The starting design was a 63-residue minibinder of three helices, lying across strands and loops of the copper chaperone PCu(A)C from Croceicoccus.

Target sequence: MLLKTKTATLLLTLCAPLALGACGSDAPEPVETEAVDVPVAADAPEGVSLTGAEVRMPAVSGRPGVAYFTIASETPRTIASVSVLGAERSEIHETNMVDGKMTMAVVDTIDLQPGEPLNFQPGGYHVMLFDMDATIAPGSTADVTISFADGDKASIQAPVTGAGGMDHSAMEGMD

Starting binder: QSEEEREEIKFKKFERKLRKVVKENKGASEKELSKFFFKLYKRSGVKAFPQSLYVFLEILKEQ

Here is the predicted structure of the unmutated complex.
């Protein structure tokens, strides 16, 4: 009738797992990503997500560069402009094919629909960057700022890549 | 860097071919010229589509 008092065995089990749990495991460390690679630390209004930003250098000096990013908002917002620190002028462009004709037009504003991420990409919306100064170079980062019509802003440090695409070594050699 | 130099050479070669095609096809529609542009772009190995399209449209304006 005293067999139900075997709870003392459970105490030995608890001690063993706790000892193997190795206090100070990596799980409780919140710091592993904070200073190593700051590329995803966007400074954005609540409900705005700014990710995947990239600045691509022109293949020929003096030609425009281009910026891409993904932006989403939980509420309706209007993008009024995009700027990159070190580029004297920028323009939002849209690439389309209309009746087999390739077109590219300057876009004044873009309305963000709630819950629909907008991905800036080569065949769609992109930011043309004019008169980029020498501080913008492959392997560096560039400050990309999106300004909304309501006066709010979102910004992110974007990796700068060469014209041929992202050099995978250079990204890992953020070394 | 040699990689950056290779990309520059590649783009300059693409642009020369594009100018030649536009010049040789002055009577072509913009639809036909867009087909030539896309074909040349795909063959070039250039990985800079908006910049390439921008150059193409600038070439058309020079006509």
């Amino acid at each position: 009738m005293l067999l139900k008092t075997k709870t003392a065995t459970l105490l030995l089990t608890l001690c063993a797992p706790l000892a193997l749990g190795a206090c100070g495991s990596d799980a409780p460390e919140p710091v592993e990503t904070e200073a190593v690679d700051v590329p995803v630390a966007a400074d954005a209004p609540e409900g705005v997500s700014l990710t995947g930003a990239e600045v691509r250098m022109p293949a020929v000096s003096g030609r425009p560069g281009v910026a891409y990013f993904t932006i989403a908002s939980e509420t309706p917002r209007t993008i009024a402009s995009v700027s990159v620190l070190g580029a004297e002028r920028s323009e939002i462009h849209e690439t389309n094919m209309v009746d087999g004709k390739m077109t590219m037009a300057v876009v004044d504003t873009i309305d963000l629909q709630p819950g629909e991420p907008l991905n800036f990409q080569p065949g769609g919306y992109h930011v043309m960057l004019f008169d980029m100064d020498a501080t913008i170079a492959p392997g560096s980062t560039a400050d990309v700022t999106i300004s909304f019509a309501d006066g709010d802003k979102a910004s992110i440090q974007a990796p700068v890549t060469g014209a041929g695409g992202m050099d995978h070594s250079a990204m890992e050699g953020m070394d | 860097q040699s990689e950056e130099e290779r990309e520059e050479i590649k783009f300059k070669k693409f642009e020369r071919k594009l100018r030649k095609v536009v010049k040789e096809n002055k009577g072509a529609s913009e639809k036909e010229l867009s087909k030539f542009f896309f074909k040349l772009y795909k063959r070039s190995g250039v990985k800079a589509f908006p910049q390439s399209l921008y150059v193409f449209l600038e070439i058309l304006k020079e006509q």

All structures and binding effects described here were computed, and none was measured. The binder's third helix set F49, P50, L53, Y54 and L57 against a methionine-rich target surface that included M102, M104, P122, H126 and M128. Its first helix covered target A59 and V60 and formed a salt bridge with target R63, while its second ran beside target G100, K101 and M102. Each candidate was made from, and compared with, the best design so far, called the reference.

The first candidate carried F49L, at a third-helix ring that rested on target M102 and P122. Predicted affinity fell. The leucine found no lasting partner, which suggests that it lacked the reach or the broad face of phenylalanine.

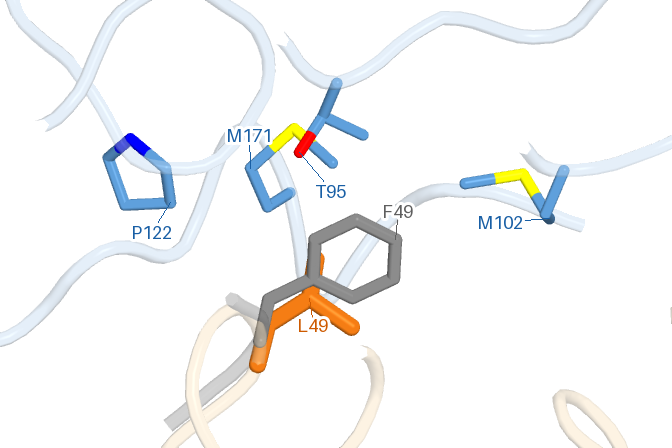
F49L beside target M102 and P122, with the old side chain gray, the new one orange and target residues blue. Throughout, dashed lines are the polar contacts of just the one model drawn; a bond that most other predictions lack is treated as absent in the text.

Y54W enlarged a third-helix ring that lay against target P64, M104, M128 and F130. The modelled interface was about as good as before, and the swap was not kept. Tryptophan met the same residues, so this nonpolar patch apparently had room for a larger ring without rewarding it.

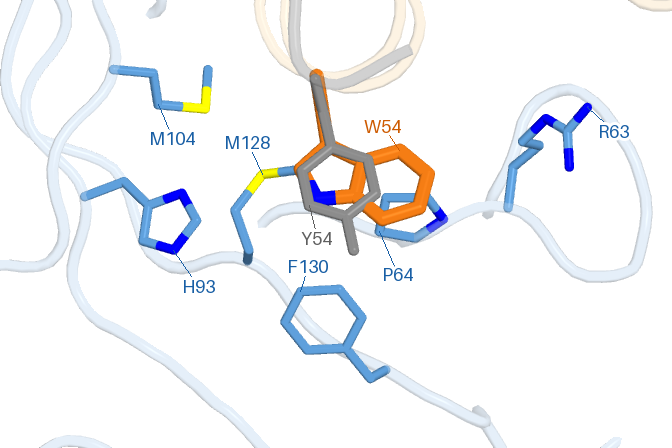
Y54W among target P64, M104, M128 and F130.

K47S, P50W and L57Y came together. The binder's loop lysine had touched target G164, the proline target V66, P122 and H126, and the leucine target M104. This candidate was expected to be a much weaker binder. Yet serine and tyrosine both hydrogen-bonded to the target backbone, and tryptophan extended to target Y68, T95 and Q121. Although binder S34 stopped resting on target M102, the contacts did not explain so large a decline.

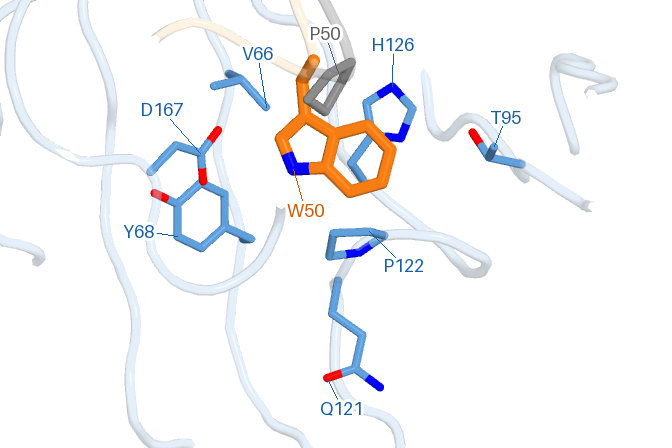
P50W with target V66, Y68, T95, Q121, P122 and H126.

Another candidate joined K12M, at a first-helix lysine touching target V60, with F49I and Y54F, at the rings lying on target P122 and M128, respectively, and their neighbours. The modelled interface deteriorated. Methionine only grazed target V60, isoleucine traded the old partners for D167 and M171 in the target's tail, and phenylalanine kept its patch and added target H93. Losing the ring at position 49 may again have been costly, though the swaps were not separated.

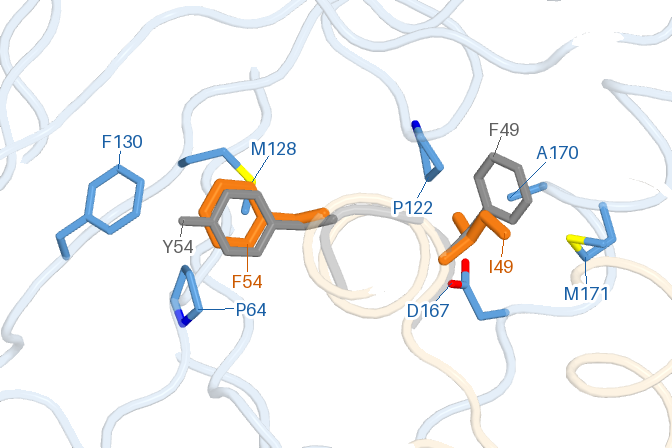
Y54F and F49I with target P64, P122, M128, F130, D167 and M171.

E4D shortened an acidic side chain early in the first helix, which had only brushed target P138 and G162. Predicted affinity rose, and this candidate became the reference. Aspartate settled against target G162 and hydrogen-bonded to the backbone of G164, while binder E8 gained contact with target A59. The shorter, less flexible side chain probably held its carboxylate better for a bond to this glycine-rich loop.

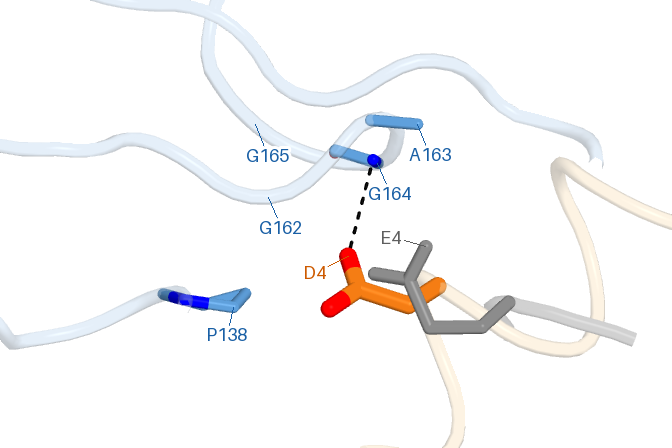
E4D near target P138, G162, A163 and G164.

With D4 carried forward, P50G removed the proline ring that sat on target P122 and H126. By the model, the result was far less likely to bind. Glycine hardly reached the target, and despite some new contacts by its neighbours, binder D4 lost its hold on target G162 and G164. Glycine plausibly left a gap and loosened the start of the third helix.

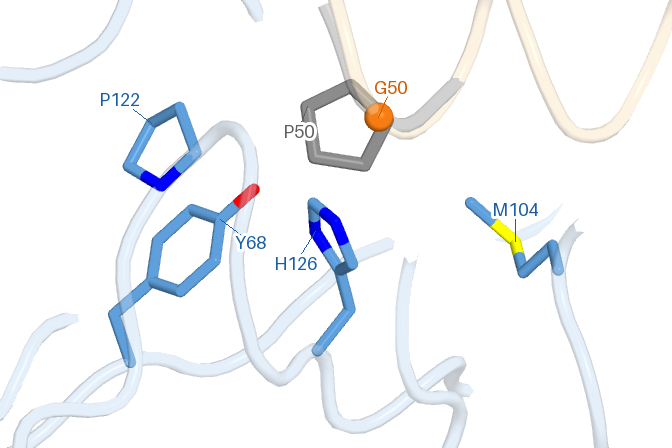
P50G with target Y68, M104, P122 and H126.

E7G, S34Y and Y54N altered all three helices. The glutamate had touched target A163 and G164, the serine had lain on target K101 and bonded to the backbone of M102, and the tyrosine had covered the patch around target M128. Predicted affinity fell steeply. No reliable bound arrangement emerged, so there were no new contacts to interpret. A helix weakened by glycine or crowding at the serine's site could have contributed.

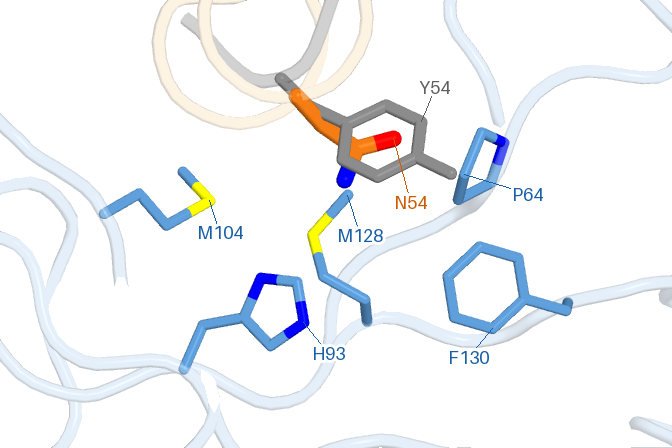
Y54N with target P64, H93, M104, M128 and F130.

The next candidate combined E15Y, F38R and P50M. Binder E15 had formed the salt bridge with target R63, binder F38 had lain among target M97, M102 and M174, and the proline had met target P122 and H126. A far weaker binder was expected, and its placement on the target was uncertain. Removing a charge pair and putting a charge among methionines were both plausible costs, but no swap could be singled out.

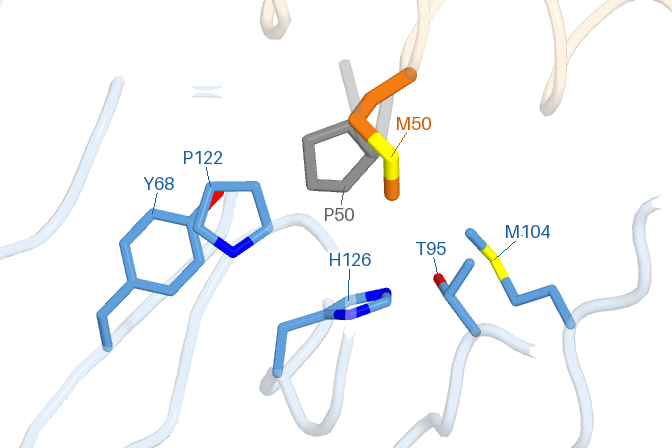
P50M, laid onto the earlier design's pose, with target Y68, T95, P122 and H126.

E7A, E30D and K42V changed, in turn, the glutamate on target A163 and G164, the glutamate paired with target K101, and a lysine that skimmed target M174 and D175. Predicted affinity hardly moved, and the reference stood. Alanine still touched target A163, aspartate preserved the salt bridge, and valine made no persistent contact. The pairing with target K101 seemed to accept either acid.

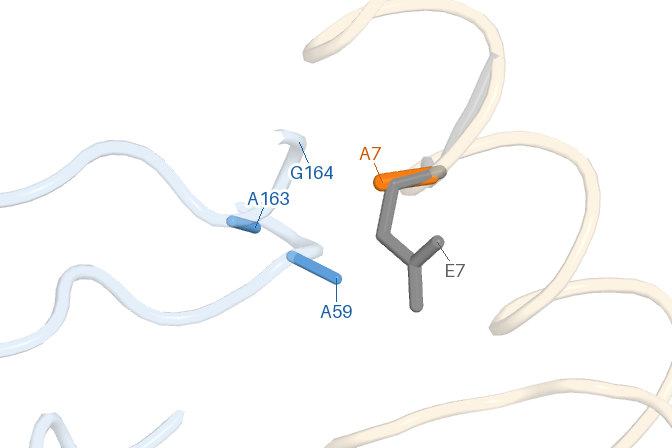
E7A near target A59, A163 and G164.

E7D, on its own, shortened the same first-helix glutamate beside target A163 and G164. The model made this candidate less likely to bind. Aspartate scarcely reached target G164, binder D4 lost its contacts with that loop, and binder E8 shifted from target A59 to V60. Since alanine had been tolerated in combination, lost length seemed an insufficient reason; a carboxylate held close to the helix may have disturbed the local fit.

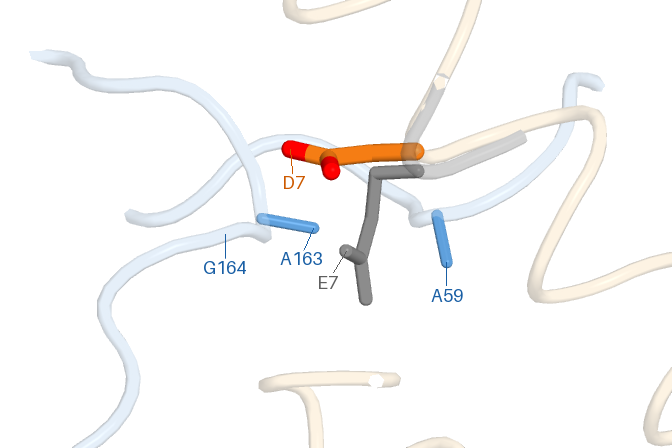
E7D near target A59, A163 and G164.

Q51E put a charge on a third-helix residue that leaned on target V66. The modelled interface neither improved nor deteriorated appreciably, so glutamine stayed. Glutamate met target P58, A59 and R63 and bonded to the backbone of A59 and V60, while binder Y54 lost target M104. The new bonds may have done no more than repay that loss and the cost of taking a charge out of water.

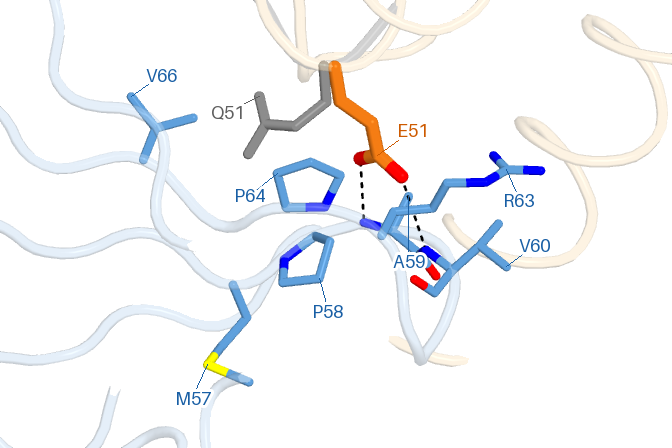
Q51E with target P58, A59, V60, R63 and V66.

E15R, E30Q and L53Y replaced the acids paired with target R63 and K101, along with a leucine that rested on target T95, M102 and M104. Binding became much less likely, by the model, which could not settle on a placement. Arginine facing arginine, a neutralized salt bridge and a bulkier ring were all possible causes, and their shares remained unknown.

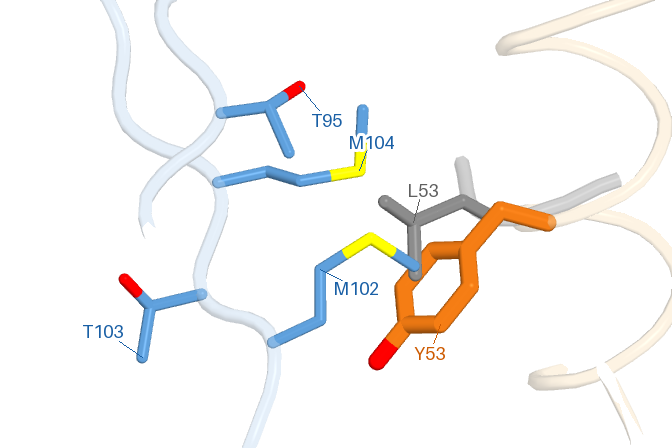
L53Y with target T95, M102, T103 and M104.

Y54K exchanged the ring on target P64, M104, M128 and F130 for a flexible, charged chain. Predicted affinity stayed about level, and the reference kept its tyrosine. Lysine still lay against target P64 and M128, probably through its hydrocarbon stem. Elsewhere, target R63 met binder F11 in place of V55, and binder E30 lost its salt bridge. An aromatic ring thus appeared dispensable at position 54.

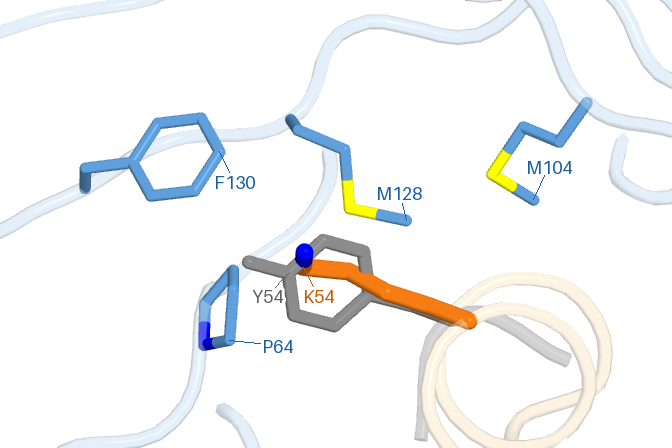
Y54K among target P64, M104, M128 and F130.

E8F, E30N and L53I followed. The glutamates had touched target A59 and K101, respectively, and the leucine target T95, M102 and M104. This candidate was expected to bind far more weakly, and it yielded no trustworthy complex. Asparagine and isoleucine suit helices less well than the residues they replaced, which may have mattered, but no contacts were available to explain the result.

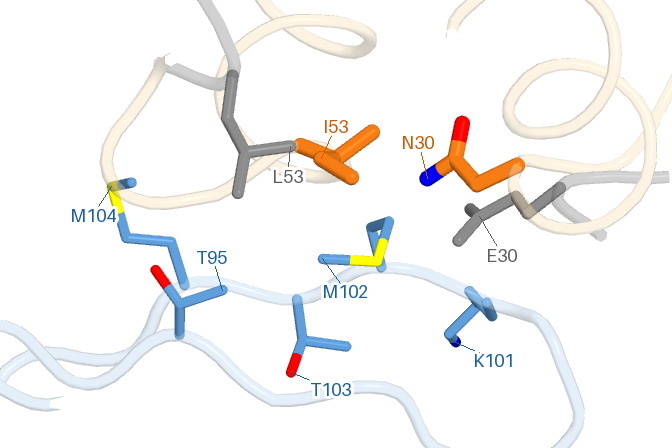
L53I and E30N, laid onto the earlier design's pose, with target T95, K101, M102 and M104.

P50D, L53A and L57M reworked one face of the third helix. Proline had sat on target P122 and H126, the first leucine on target T95, M102 and M104, and the second on target M104. The modelled interface improved, and all three swaps joined D4 in a new reference. Aspartate kept the proline's partners and hydrogen-bonded to target Y68, T95 and the backbone of G123. Alanine touched only target M102, and methionine stretched along target M102, T103 and M104. Binder F37 also reached target M102, although binder D4 lost its loop contacts. The aspartate probably satisfied polar groups that proline could not, while alanine may have let the helix sit closer, but the credit belonged to the set.

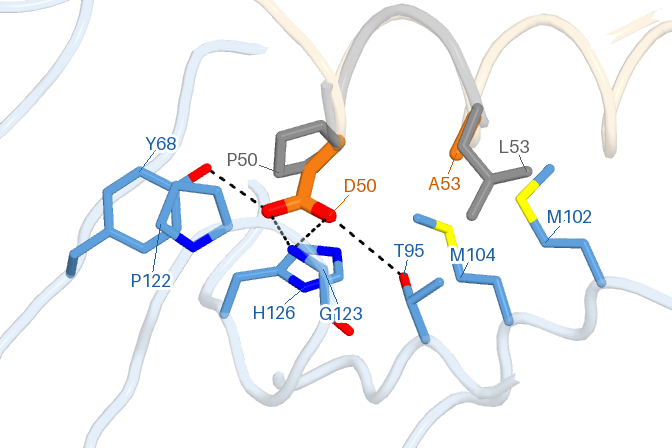
P50D and L53A with target Y68, T95, M102, P122, G123 and H126.

On that reference, E8D, A53R and F56L changed a glutamate at the fringe of target A59 and V60, and an alanine and a phenylalanine that both touched target M102. Predicted affinity dropped. Aspartate remained peripheral and arginine lay along target M102 and M104, but leucine had no stable partner, and binder M57 slipped off target M102. Poorer enclosure of that target methionine was a plausible reason.

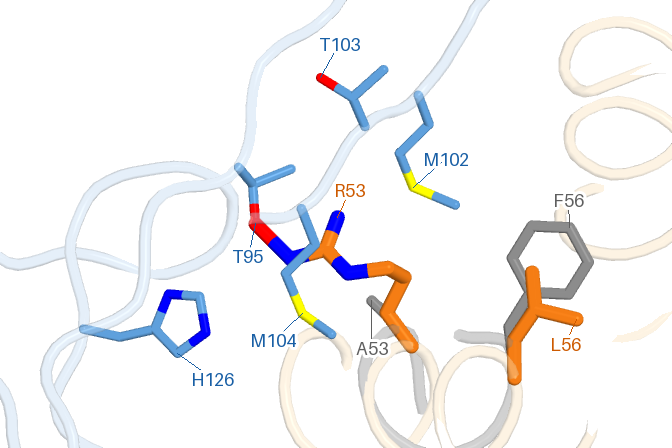
A53R and F56L with target T95, M102, M104 and H126.

K31Y, K42Y and A48D replaced a second-helix lysine on target G100, another with no regular partner, and a loop alanine on target A163. The candidate was about as likely to bind as the reference, by the model, and was not adopted. The tyrosines behaved much as the lysines had. Aspartate gained a salt bridge with target R56 and a hydrogen bond to target Y68, and binder D4 regained its loop contacts. Why these additions brought no benefit was unclear.

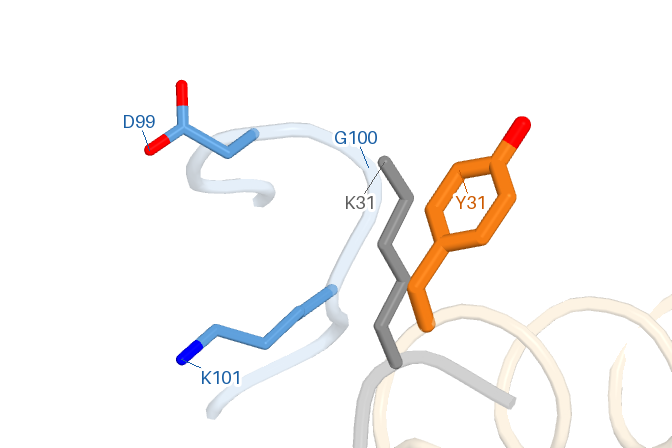
K31Y beside target D99, G100 and K101.

F11M replaced the first-helix ring that covered target A59 and V60. Predicted affinity was essentially unchanged, and phenylalanine remained. Methionine covered the same residues, suggesting that a sizeable nonpolar side chain was enough there.

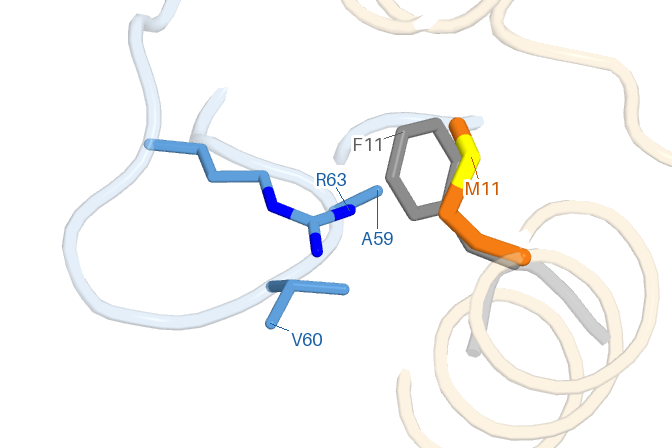
F11M beside target A59, V60 and R63.

The best design overall carried E4D, P50D, L53A and L57M. It was expected to be a much stronger binder than the starting design, and its interface was modelled with confidence.

Final binder: QSEDEREEIKFKKFERKLRKVVKENKGASEKELSKFFFKLYKRSGVKAFDQSAYVFMEILKEQ

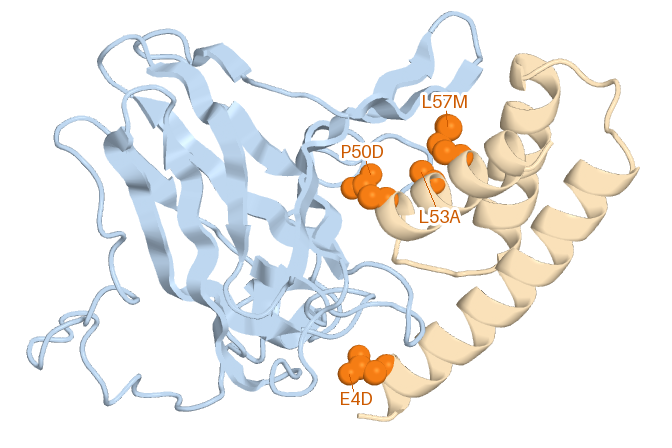
The whole final complex, with the target pale blue, the binder pale orange and side chains that differ from the start as orange spheres.

The predictions favored a third helix that matched both the polar and the nonpolar parts of this target. The preferred combination had aspartate at binder position 50, facing target Y68, T95 and G123, a small residue at 53, and methionine at 57 along target M102 to M104. Phenylalanine did better than leucine at binder position 49, and binder F37, F38 and F56 surrounded target M102 in the best design. Aspartate at position 4 helped on its own, though its contacts did not persist. Acids at binder positions 15 and 30 complemented target R63 and K101, but neither was tested alone. Positions 11, 51 and 54 tolerated the single swaps tried, without gain.

The predictions argued against glycine at binder position 50 and aspartate at 7. Less certainly, because the swaps came in groups, they also disfavored bulky residues at 50, tyrosine, isoleucine or arginine at 53, and removal of the acids at 15 and 30. Extra contacts alone were no assurance of higher predicted affinity.